Side-chain replacements in a nanobody against a phage tail assembly chaperone

The target is the phage tail assembly chaperone protein (E, or 41 or 14) from Hyphomicrobiales.

Target sequence: MTKKATTANVILDYPFEHDGREISSLSFRRMRAGDTLIGEKYSNEEQAGFALLAVLAGVDLEVIERLDVEDLEKATRGAAPLMGKQGVLTLKQLDARDEYLTE

Starting nanobody, numbered sequentially rather than by an antibody scheme: QVQLQESGGGLVQPGGSLRLSCAASGSISSLSSVGWYRQAPGKQRELVAAITFLGSTNYADSVKGRFTISRDNAKNTVYLQMNSLKPEDTAVYYCTAINIVSMKVYWGQGTQVTVSS

Computed backbone of the complex, before any changes:
């Protein structure tokens, strides 16, 4: 089993300005056990997911909410390996490759 | 909670066709990717086809050119058109939905497909 990545940097195809700064990339850290509690703050599954991505990237929730939908998918692909077994399953389904996990 | 119900399985001769349907009860997020998996007796479950919320499709090599996944958002249903069926396609087929933001996974109960003369 290869060593798992500790961070992922996602370059946006559709950068935008937030609080006077250009957001052109997101850098995600590995999900920790405490991060699983983020979803308890939200009744909406999508809001919980956006909040989790925001915490892992160290950005405001609004930054995630303002992503182009293609960049949201790109961000999900980049962050998925950092999010445990469900992240691995998500990535497999987005790529639909039989051999995705051989690395 | 989302519940997935497969239909359209059955017995078919080699070379035949079947169309599987996966209907969701409740609200499936527009941010969901939907996939079809299959499991033959004595084998591990394998991904067959998937369609993302943006409409991109992916297929296992063993089914490329024979199977087509499609999505009807108005009916909240995903389809797997299976053509040129072979005995090795015999399996229980499962529909799966994954919300790509929350990464919650939902599984259907499965529908049997048997390809036999």
């Amino acid at each position: 089993m290869t060593k798992k990545a500790t961070t992922a940097n996602v370059i946006l195809d559709y950068p935008f300005e937030h609080d006077g700064r250009e957001i052109s990339s997101l850098s995600f850290r590995r999900m920790r056990a405490g991060d699983t509690l983020i979803g308890e703050k939200y009744s909406n599954e999508e809001q919980a997911g956006f909040a989790l991505l925001a915490v892992l990237a160290g950005v405001d929730l609004e930054v995630i909410e303002r992503l182009d939908v293609e960049d949201l998918e790109k961000a999900t692909r980049g962050a998925a390996p950092l999010m445990g077994k469900q992240g691995v399953l998500t990535l497999k389904q987005l790529d639909a490759r039989d051999e995705y996990l051989t690395e | 909670q989302v519940q997935l119900q497969e239909s359209g399985g059955g017995l078919v001769q080699p070379g035949g066709s079947l169309r599987l349907s996966c209907a969701a009860s409740g609200s499936i997020s527009s941010l969901s990717s939907v996939g079809w998996y299959r499991q033959a007796p004595g084998k591990q479950r394998e991904l067959v086809a998937a369609i993302t919320f943006l409409g991109s499709t992916n297929y296992a090599d063993s089914v490329k050119g024979r199977f087509t996944i499609s999505r009807d958002n108005a009916k909240n249903t995903v389809y797997l058109q299976m053509n040129s069926l072979k005995p090795e396609d015999t399996a229980v087929y499962y529909c799966t939905a994954i919300n790509i933001v929350s990464m919650k996974v939902y599984w259907g109960q499965g529908t049997q497909v048997t390809v036999s003369s």

All structures and binding effects here are model predictions, so experiments might show something different.

With the starting nanobody as the running best, the combination of p.Ser33Gly, p.Tyr59Ser and p.Tyr106Val lowers predicted affinity. Originally, Ser33 in the binder's CDR1 hydrogen bonds to target Gln93, Tyr59 in CDR2 grazes target Ala96, and Tyr106 in CDR3 hydrogen bonds to target Glu45. The variant cannot be placed reliably on the target. Removing two hydrogen-bonding side chains is a plausible cause, but the three replacements can't be separated.

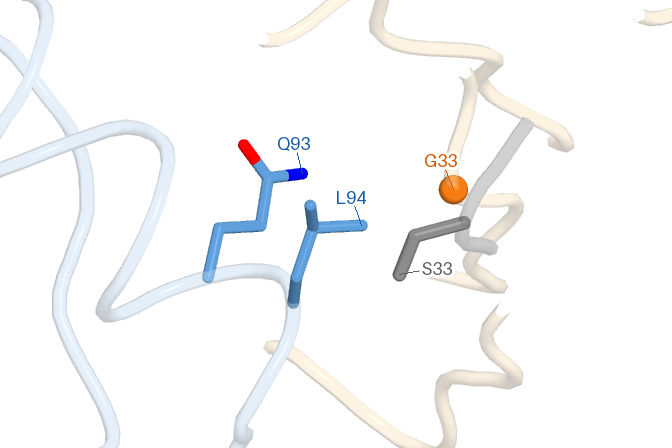
Position 33 in p.Ser33Gly near target Gln93 and Leu94, with the old side chain gray, the new one orange and target residues blue. These views use one predicted model apiece and draw its polar contacts as dashes; the discussion ignores those that don't recur across predictions.

The binder carrying p.Ser33Asp alone outperforms the running best in predicted binding. Binder residue 33 trades its hydrogen bonds to target Gln93 for a salt bridge with target Arg97, and the pose shifts. Binder Leu47 and Ala50 now lie against that arginine, with Leu47 also reaching target Tyr100, while binder Tyr37 and Ala50 let go of target Gln93, and Thr52 of target Leu94. The new charge pair and the packing around it seem to outweigh those losses and the nearby negative charge of target Glu73. This becomes the running best.

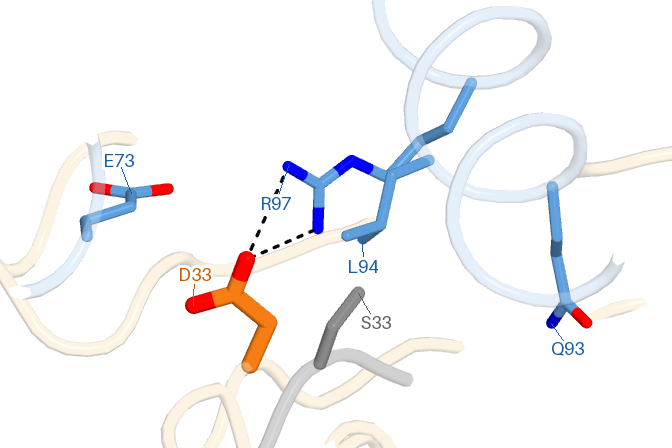
The replacement p.Ser33Asp with target Glu73, Gln93, Leu94 and Arg97.

Applied to the running best, p.Val101Ile is predicted to be binding-neutral. Valine at this CDR3 position rests on target Gly49 and Phe50, and isoleucine keeps both while adding target Leu72. The hydrophobic patch apparently has room for another carbon without rewarding it, so valine stays.

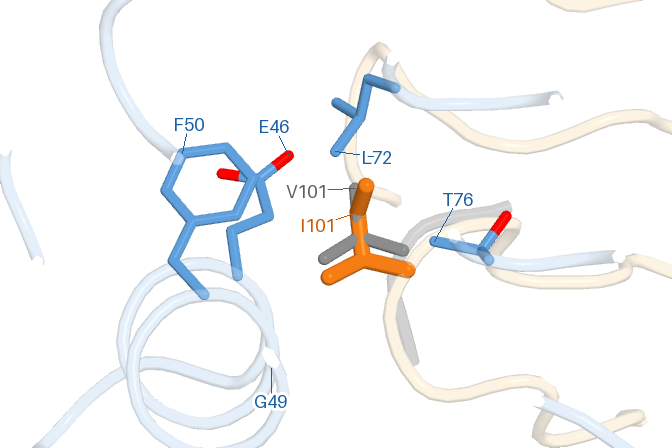
The replacement p.Val101Ile with target Gly49, Phe50 and Leu72.

Calculations indicate that p.Asp33Asn with p.Ile100Phe strongly disfavors complex formation. In the running best, binder Asp33 pairs with target Arg97, while Ile100 in CDR3 contacts target Leu72 and Glu73 and makes a backbone hydrogen bond to target Thr76. No dependable pose emerges for the variant. Asparagine lacks the charge for a salt bridge and phenylalanine may crowd the target helix, so either could be responsible. Neither is kept.

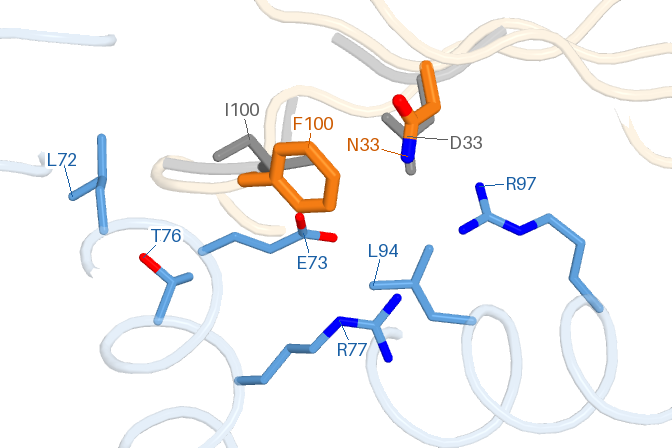
The replacements p.Ile100Phe and p.Asp33Asn laid onto the earlier design's pose, with target Leu72, Glu73, Thr76 and Arg97.

The pairing of p.Leu31Phe and p.Asp33Arg is worth a look, because it severely impairs predicted binding. Beforehand, Leu31 in the binder's CDR1 sits against target Leu72 and Asp33 pairs with target Arg97. Afterwards the model can't settle on a binding arrangement. Putting a positive charge opposite that arginine is the natural suspect, although this design doesn't separate it from the larger ring at binder position 31. Both are dropped.

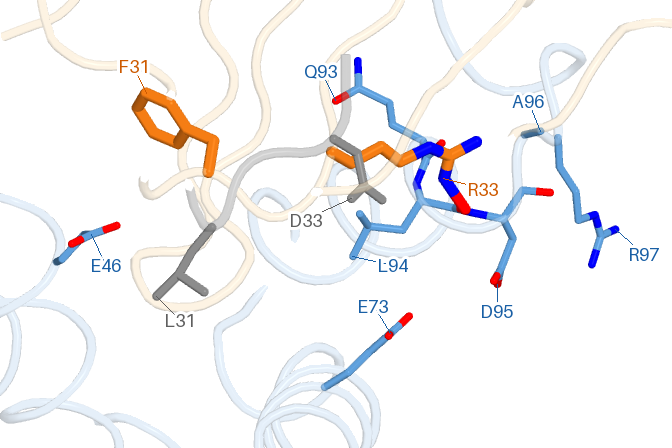
The replacements p.Asp33Arg and p.Leu31Phe with target Glu46, Glu73 and Arg97.

Incorporating p.Ile98Leu and p.Lys104Leu, both in CDR3, leaves expected affinity about the same. Binder residue 98 moves from target Gln93 and Leu94 to target Val88, and residue 104 loses its salt bridge with target Glu45. The pose shifts, so binder Met103 gains target Met83 while binder Leu47 and Ala50 come away from target Arg97. The contacts don't explain why so much rearrangement costs so little, and the running best stands.

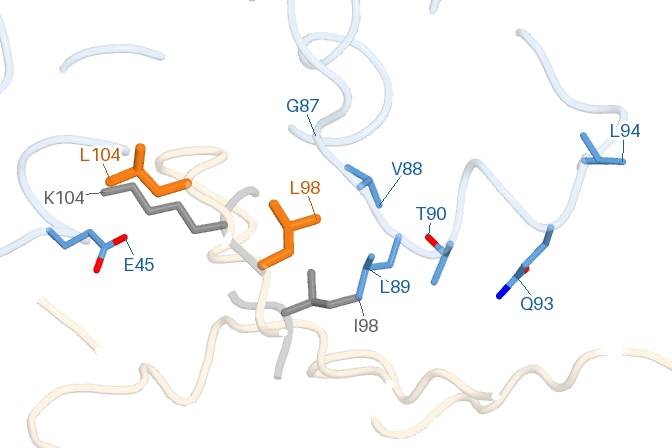
The replacements p.Ile98Leu and p.Lys104Leu with target Glu45, Val88, Gln93 and Leu94.

Measured against the running best in the model, p.Ser29Lys plus p.Tyr59Pro keeps affinity at baseline. Ser29 in the binder's CDR1 hydrogen bonds to target Glu46, whereas lysine only leans on it and forms no salt bridge despite the opposite charge. Binder Tyr59 has no persistent contact in this pose, and proline just brushes target Leu101. Neither original side chain looks essential, but neither replacement is adopted.

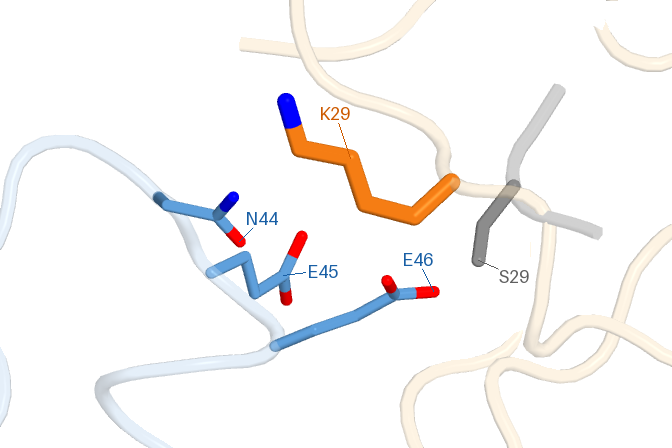
The replacement p.Ser29Lys with target Asn44, Glu45 and Glu46.

A design carrying p.Leu31Ile, p.Tyr59Val and p.Ile98Met underperforms the running best in predicted binding. Binder Leu31 starts out against target Leu72, Ile98 against target Gln93 and Leu94, and Tyr59 without a lasting partner. The variant's placement is too uncertain to read new contacts from. All three new side chains are hydrophobic, so shape may be the problem, but the culprit is unclear and all are discarded.

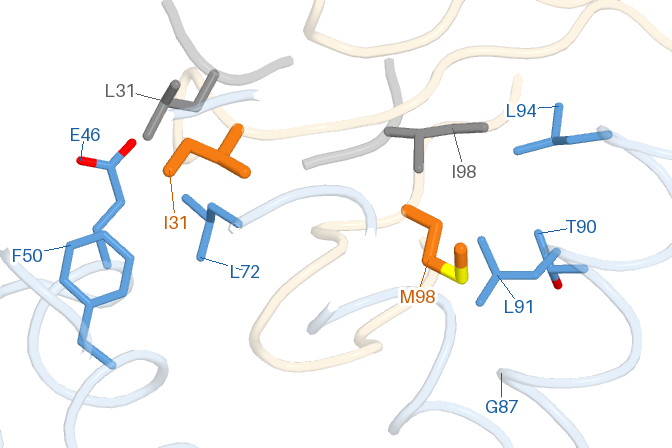
The replacements p.Ile98Met and p.Leu31Ile with target Phe50, Leu72, Thr90 and Leu94.

On its own, p.Asn58Ser strongly favors binding in the prediction. Asparagine at this CDR2 position contacts target Leu101, and serine contacts both Leu101 and Thr102. Next door, binder Tyr59 gains a backbone-to-backbone hydrogen bond with target Thr102, and framework Lys64 settles against the same threonine. The shorter side chain probably lets the target's C-terminal stretch come close enough for the main chains to pair. This is the new running best.

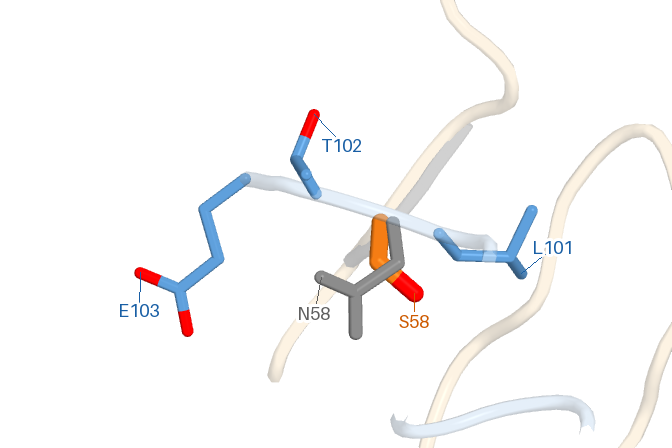
The replacement p.Asn58Ser with target Leu101, Thr102 and Glu103.

By calculation, p.Leu54Gln together with p.Asn99Asp disfavors complex formation. Leu54 in the binder's CDR2 only skims target Val69 and Glu70, and glutamine skims Val69 alone. Asn99 in CDR3 hydrogen bonds to target Glu45, but aspartate hardly reaches it. Binder Ser102 and Ser29 also lose their hydrogen bonds to target Glu45 and Glu46 respectively, although binder Thr96 gains one to target Gln93. Repulsion between the new carboxylate and the two glutamates is a likely, though not isolated, cause. The pair is set aside.

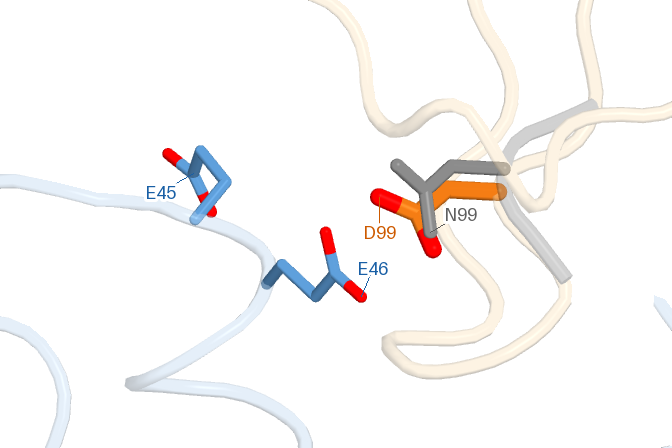
The replacement p.Asn99Asp with target Glu45 and Glu46.

The replacement p.Val105Tyr deserves a look, since it impairs modelled binding. Valine at this CDR3 position touches target Thr90, and tyrosine spreads across target Gln86, Thr90 and Gln93. Other contacts appear too, including a hydrogen bond from binder Thr96 to target Arg97, but binder Asp33 loses its salt bridge with that arginine. The added surface seems a poor trade for the charge pair, so valine stays.

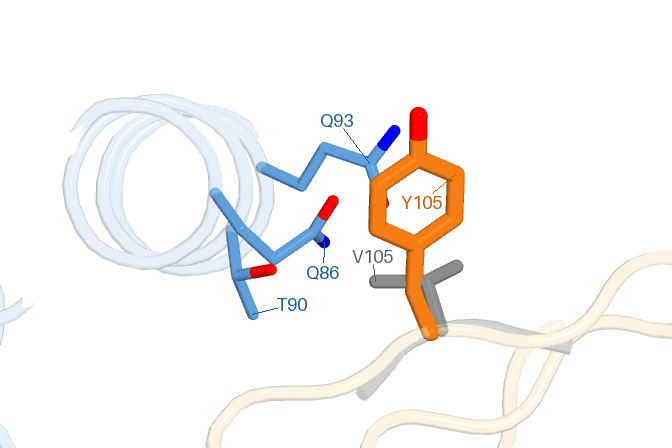
The replacement p.Val105Tyr with target Gln86, Thr90 and Gln93.

Introducing p.Ser29Ala and p.Gly35Thr in CDR1 is expected to boost affinity. Binder residue 29 gives up its hydrogen bond to target Glu46 but stays against it, and the backbone of binder Leu31 now bonds to that glutamate. Binder Thr35 lightly touches target Arg97, where glycine has no steady partner. In CDR3, Ile98 gains target Thr90 and Ile100 loses target Glu73. The loop may simply seat better, and both replacements join the running best with the credit undivided.

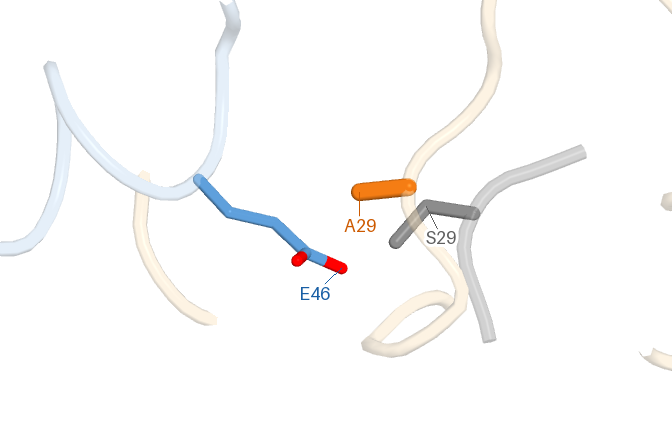
The replacement p.Ser29Ala with target Glu46.

Relative to that running best, p.Thr35Ser holds predicted affinity at baseline. Either side chain makes only glancing contact with target Arg97. Binder Ser30 loses a hydrogen bond to target Glu46 and binder Tyr106 loses packing on target Glu45, without evident cost. The threonine's methyl group appears to matter little, though threonine is retained.

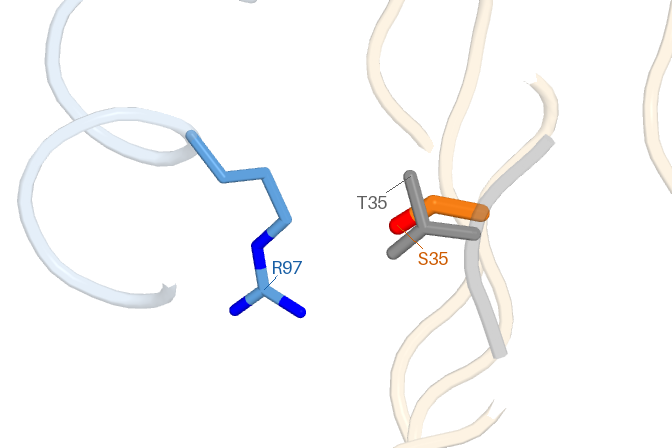
The replacement p.Thr35Ser with target Arg97.

The binder with p.Asp33Asn and p.Ile100Leu falls far short of the running best in predicted binding. Binder residue 33 goes from a salt bridge with target Arg97 to faint contact with Arg97 and Leu94. Binder residue 100 leaves target Leu72 for Leu94 and loses its backbone hydrogen bond to target Thr76. A new hydrogen bond from binder Thr35 to target Arg97 evidently doesn't compensate. Both Asn33 designs fare badly, which points to the lost charge, but both also replace Ile100. Aspartate and isoleucine stay.

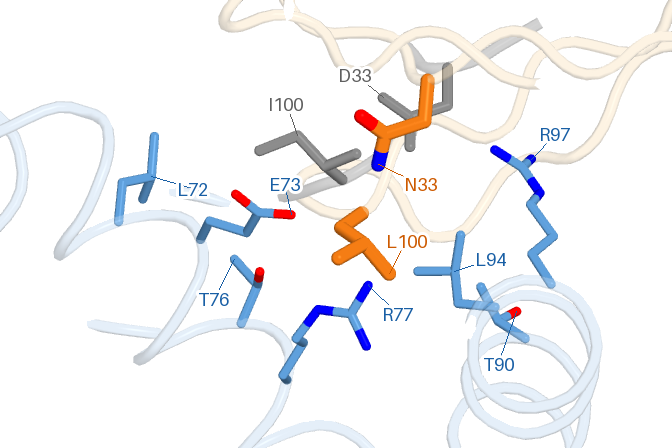
The replacements p.Ile100Leu and p.Asp33Asn with target Leu72, Thr76, Leu94 and Arg97.

Added to the running best, p.Leu31Phe with p.Thr96Gln favors predicted binding. Binder Phe31 keeps leucine's contacts with target Glu46 and Phe50 and extends to target Leu72, as binder Ile100 moves from that leucine to target Glu73. In CDR3, Gln96 is long enough to hydrogen bond to target Gln93, which threonine only grazes. Some contacts go, including the hydrogen bond from binder Ser30 to target Glu46. Either replacement could supply the gain, and both are carried forward. Since phenylalanine is accommodated here, binder Arg33 looks the likelier problem in their earlier pairing.

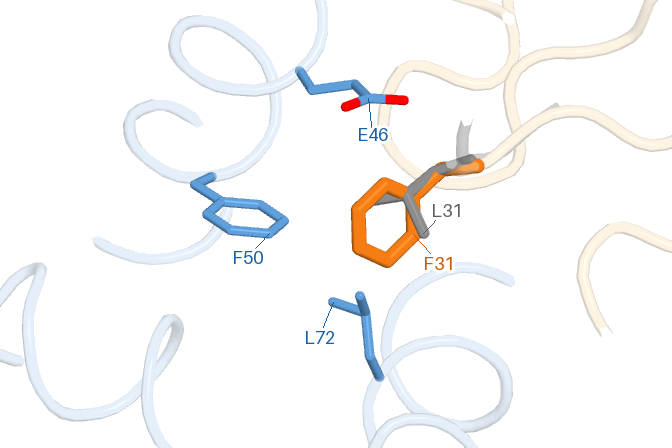
The replacement p.Leu31Phe with target Glu46, Phe50 and Leu72.

Calculations indicate that p.Thr57Ala is neutral toward complex formation. Threonine and alanine at this CDR2 position both sit at the very edge of contact with target Glu103, so there is probably little to gain or lose. The running best is unchanged.

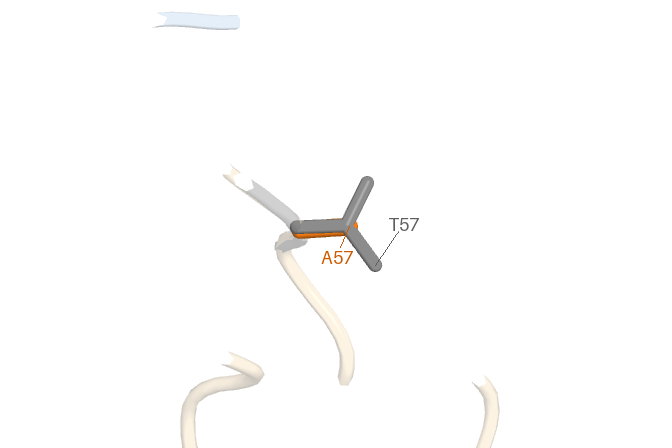
The replacement p.Thr57Ala, with no target residue close enough to be drawn.

The CDR3 pair p.Ser102Asn and p.Met103Gln merits a look, as it weakens predicted binding. Binder residue 102 hydrogen bonds to target Glu45 either way, though asparagine packs less against it. Binder Met103 nestles among target Thr76, Ala80, Thr90, Leu91 and Leu94, whereas glutamine reaches only target Gly87 and Thr90, keeping the backbone hydrogen bond to Thr90. A polar amide probably suits this largely hydrophobic pocket poorly. New polar contacts, such as a salt bridge from binder Lys104 to target Glu45, don't rescue the design, and it is dropped.

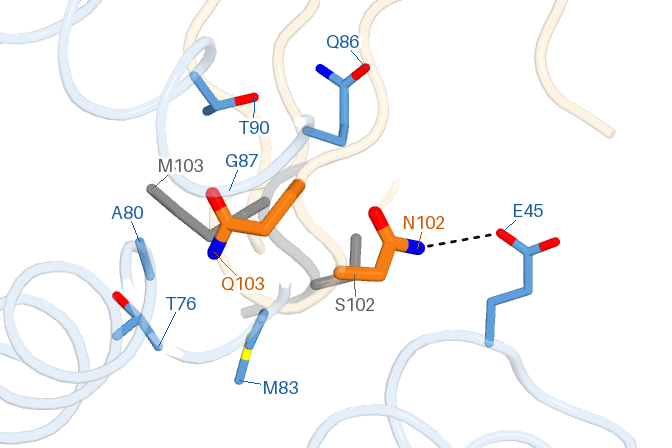
The replacements p.Met103Gln and p.Ser102Asn with target Glu45, Thr76, Ala80, Gly87 and Thr90.

Incorporating p.Ser32Gln, p.Val34Met and p.Ile98Val is predicted to boost affinity. Binder positions 32 and 34 in CDR1 have no sustained target contact before or after. Val98 in CDR3 keeps target Leu94 but gives up target Thr90, while neighboring binder Asn99 gains a hydrogen bond to target Glu45 and contact with Glu46. The direct contacts don't explain the gain, which may come from how the loops are positioned. All three are kept.

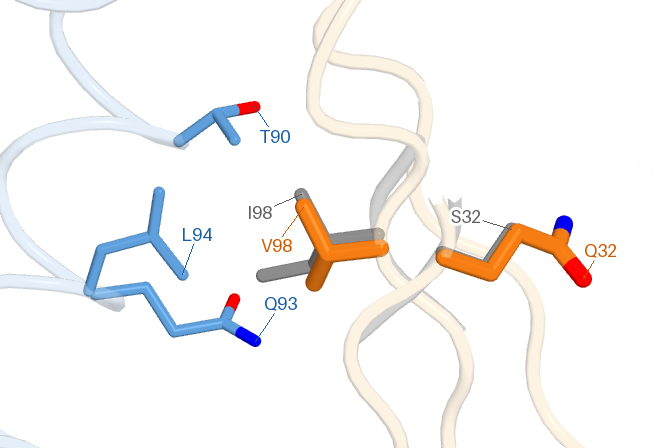
The replacements p.Ile98Val and p.Ser32Gln with target Thr90, Gln93 and Leu94.

That design is the overall best, with far better predicted binding than the start and a confidently modelled interface. It carries p.Ser29Ala, p.Leu31Phe, p.Ser32Gln, p.Ser33Asp, p.Val34Met, p.Gly35Thr, p.Asn58Ser, p.Thr96Gln and p.Ile98Val.

Final sequence: QVQLQESGGGLVQPGGSLRLSCAASGSIASFQDMTWYRQAPGKQRELVAAITFLGSTSYADSVKGRFTISRDNAKNTVYLQMNSLKPEDTAVYYCQAVNIVSMKVYWGQGTQVTVSS

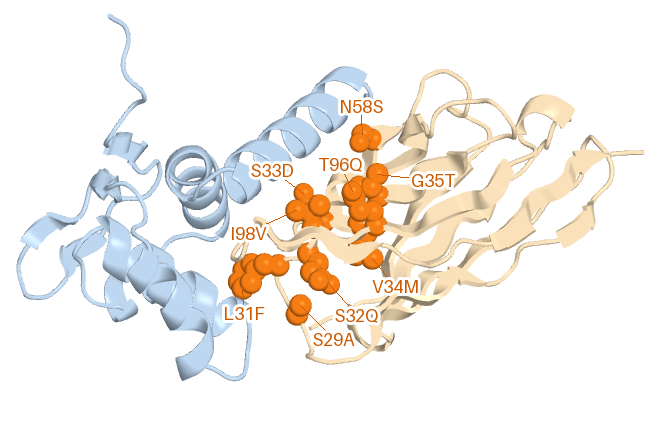
The whole final complex, with the target pale blue, the binder pale orange and side chains that differ from the start as orange spheres.

For this target, the predictions most clearly favor two features, each supported by a single-replacement design. One is aspartate at binder position 33, paired with target Arg97 and flanked by binder Leu47 and Ala50. The other is a small serine at binder position 58, which accompanies backbone pairing between binder Tyr59 and target Thr102.

With less direct evidence, they favor hydrophobic side chains at binder positions 31 and 101 over target Phe50 and Leu72, isoleucine at 100 with its backbone bonded to target Thr76, and methionine at 103 in the pocket around target Ala80, Leu91 and Leu94. Target Glu45 and Glu46 suit neutral hydrogen bond donors, namely binder Asn99, Ser102, Tyr106 and the CDR1 backbone, while target Gln93 suits binder Gln96. Binder positions 29 and 57 look forgiving, and 35 accepts serine or threonine.

The predictions argue against tyrosine at binder position 105 and, from combined replacements only, against neutralizing or reversing the charge at 33, placing an acid at 99, or making 103 polar. Extra contact seems unhelpful when it costs the salt bridge to target Arg97.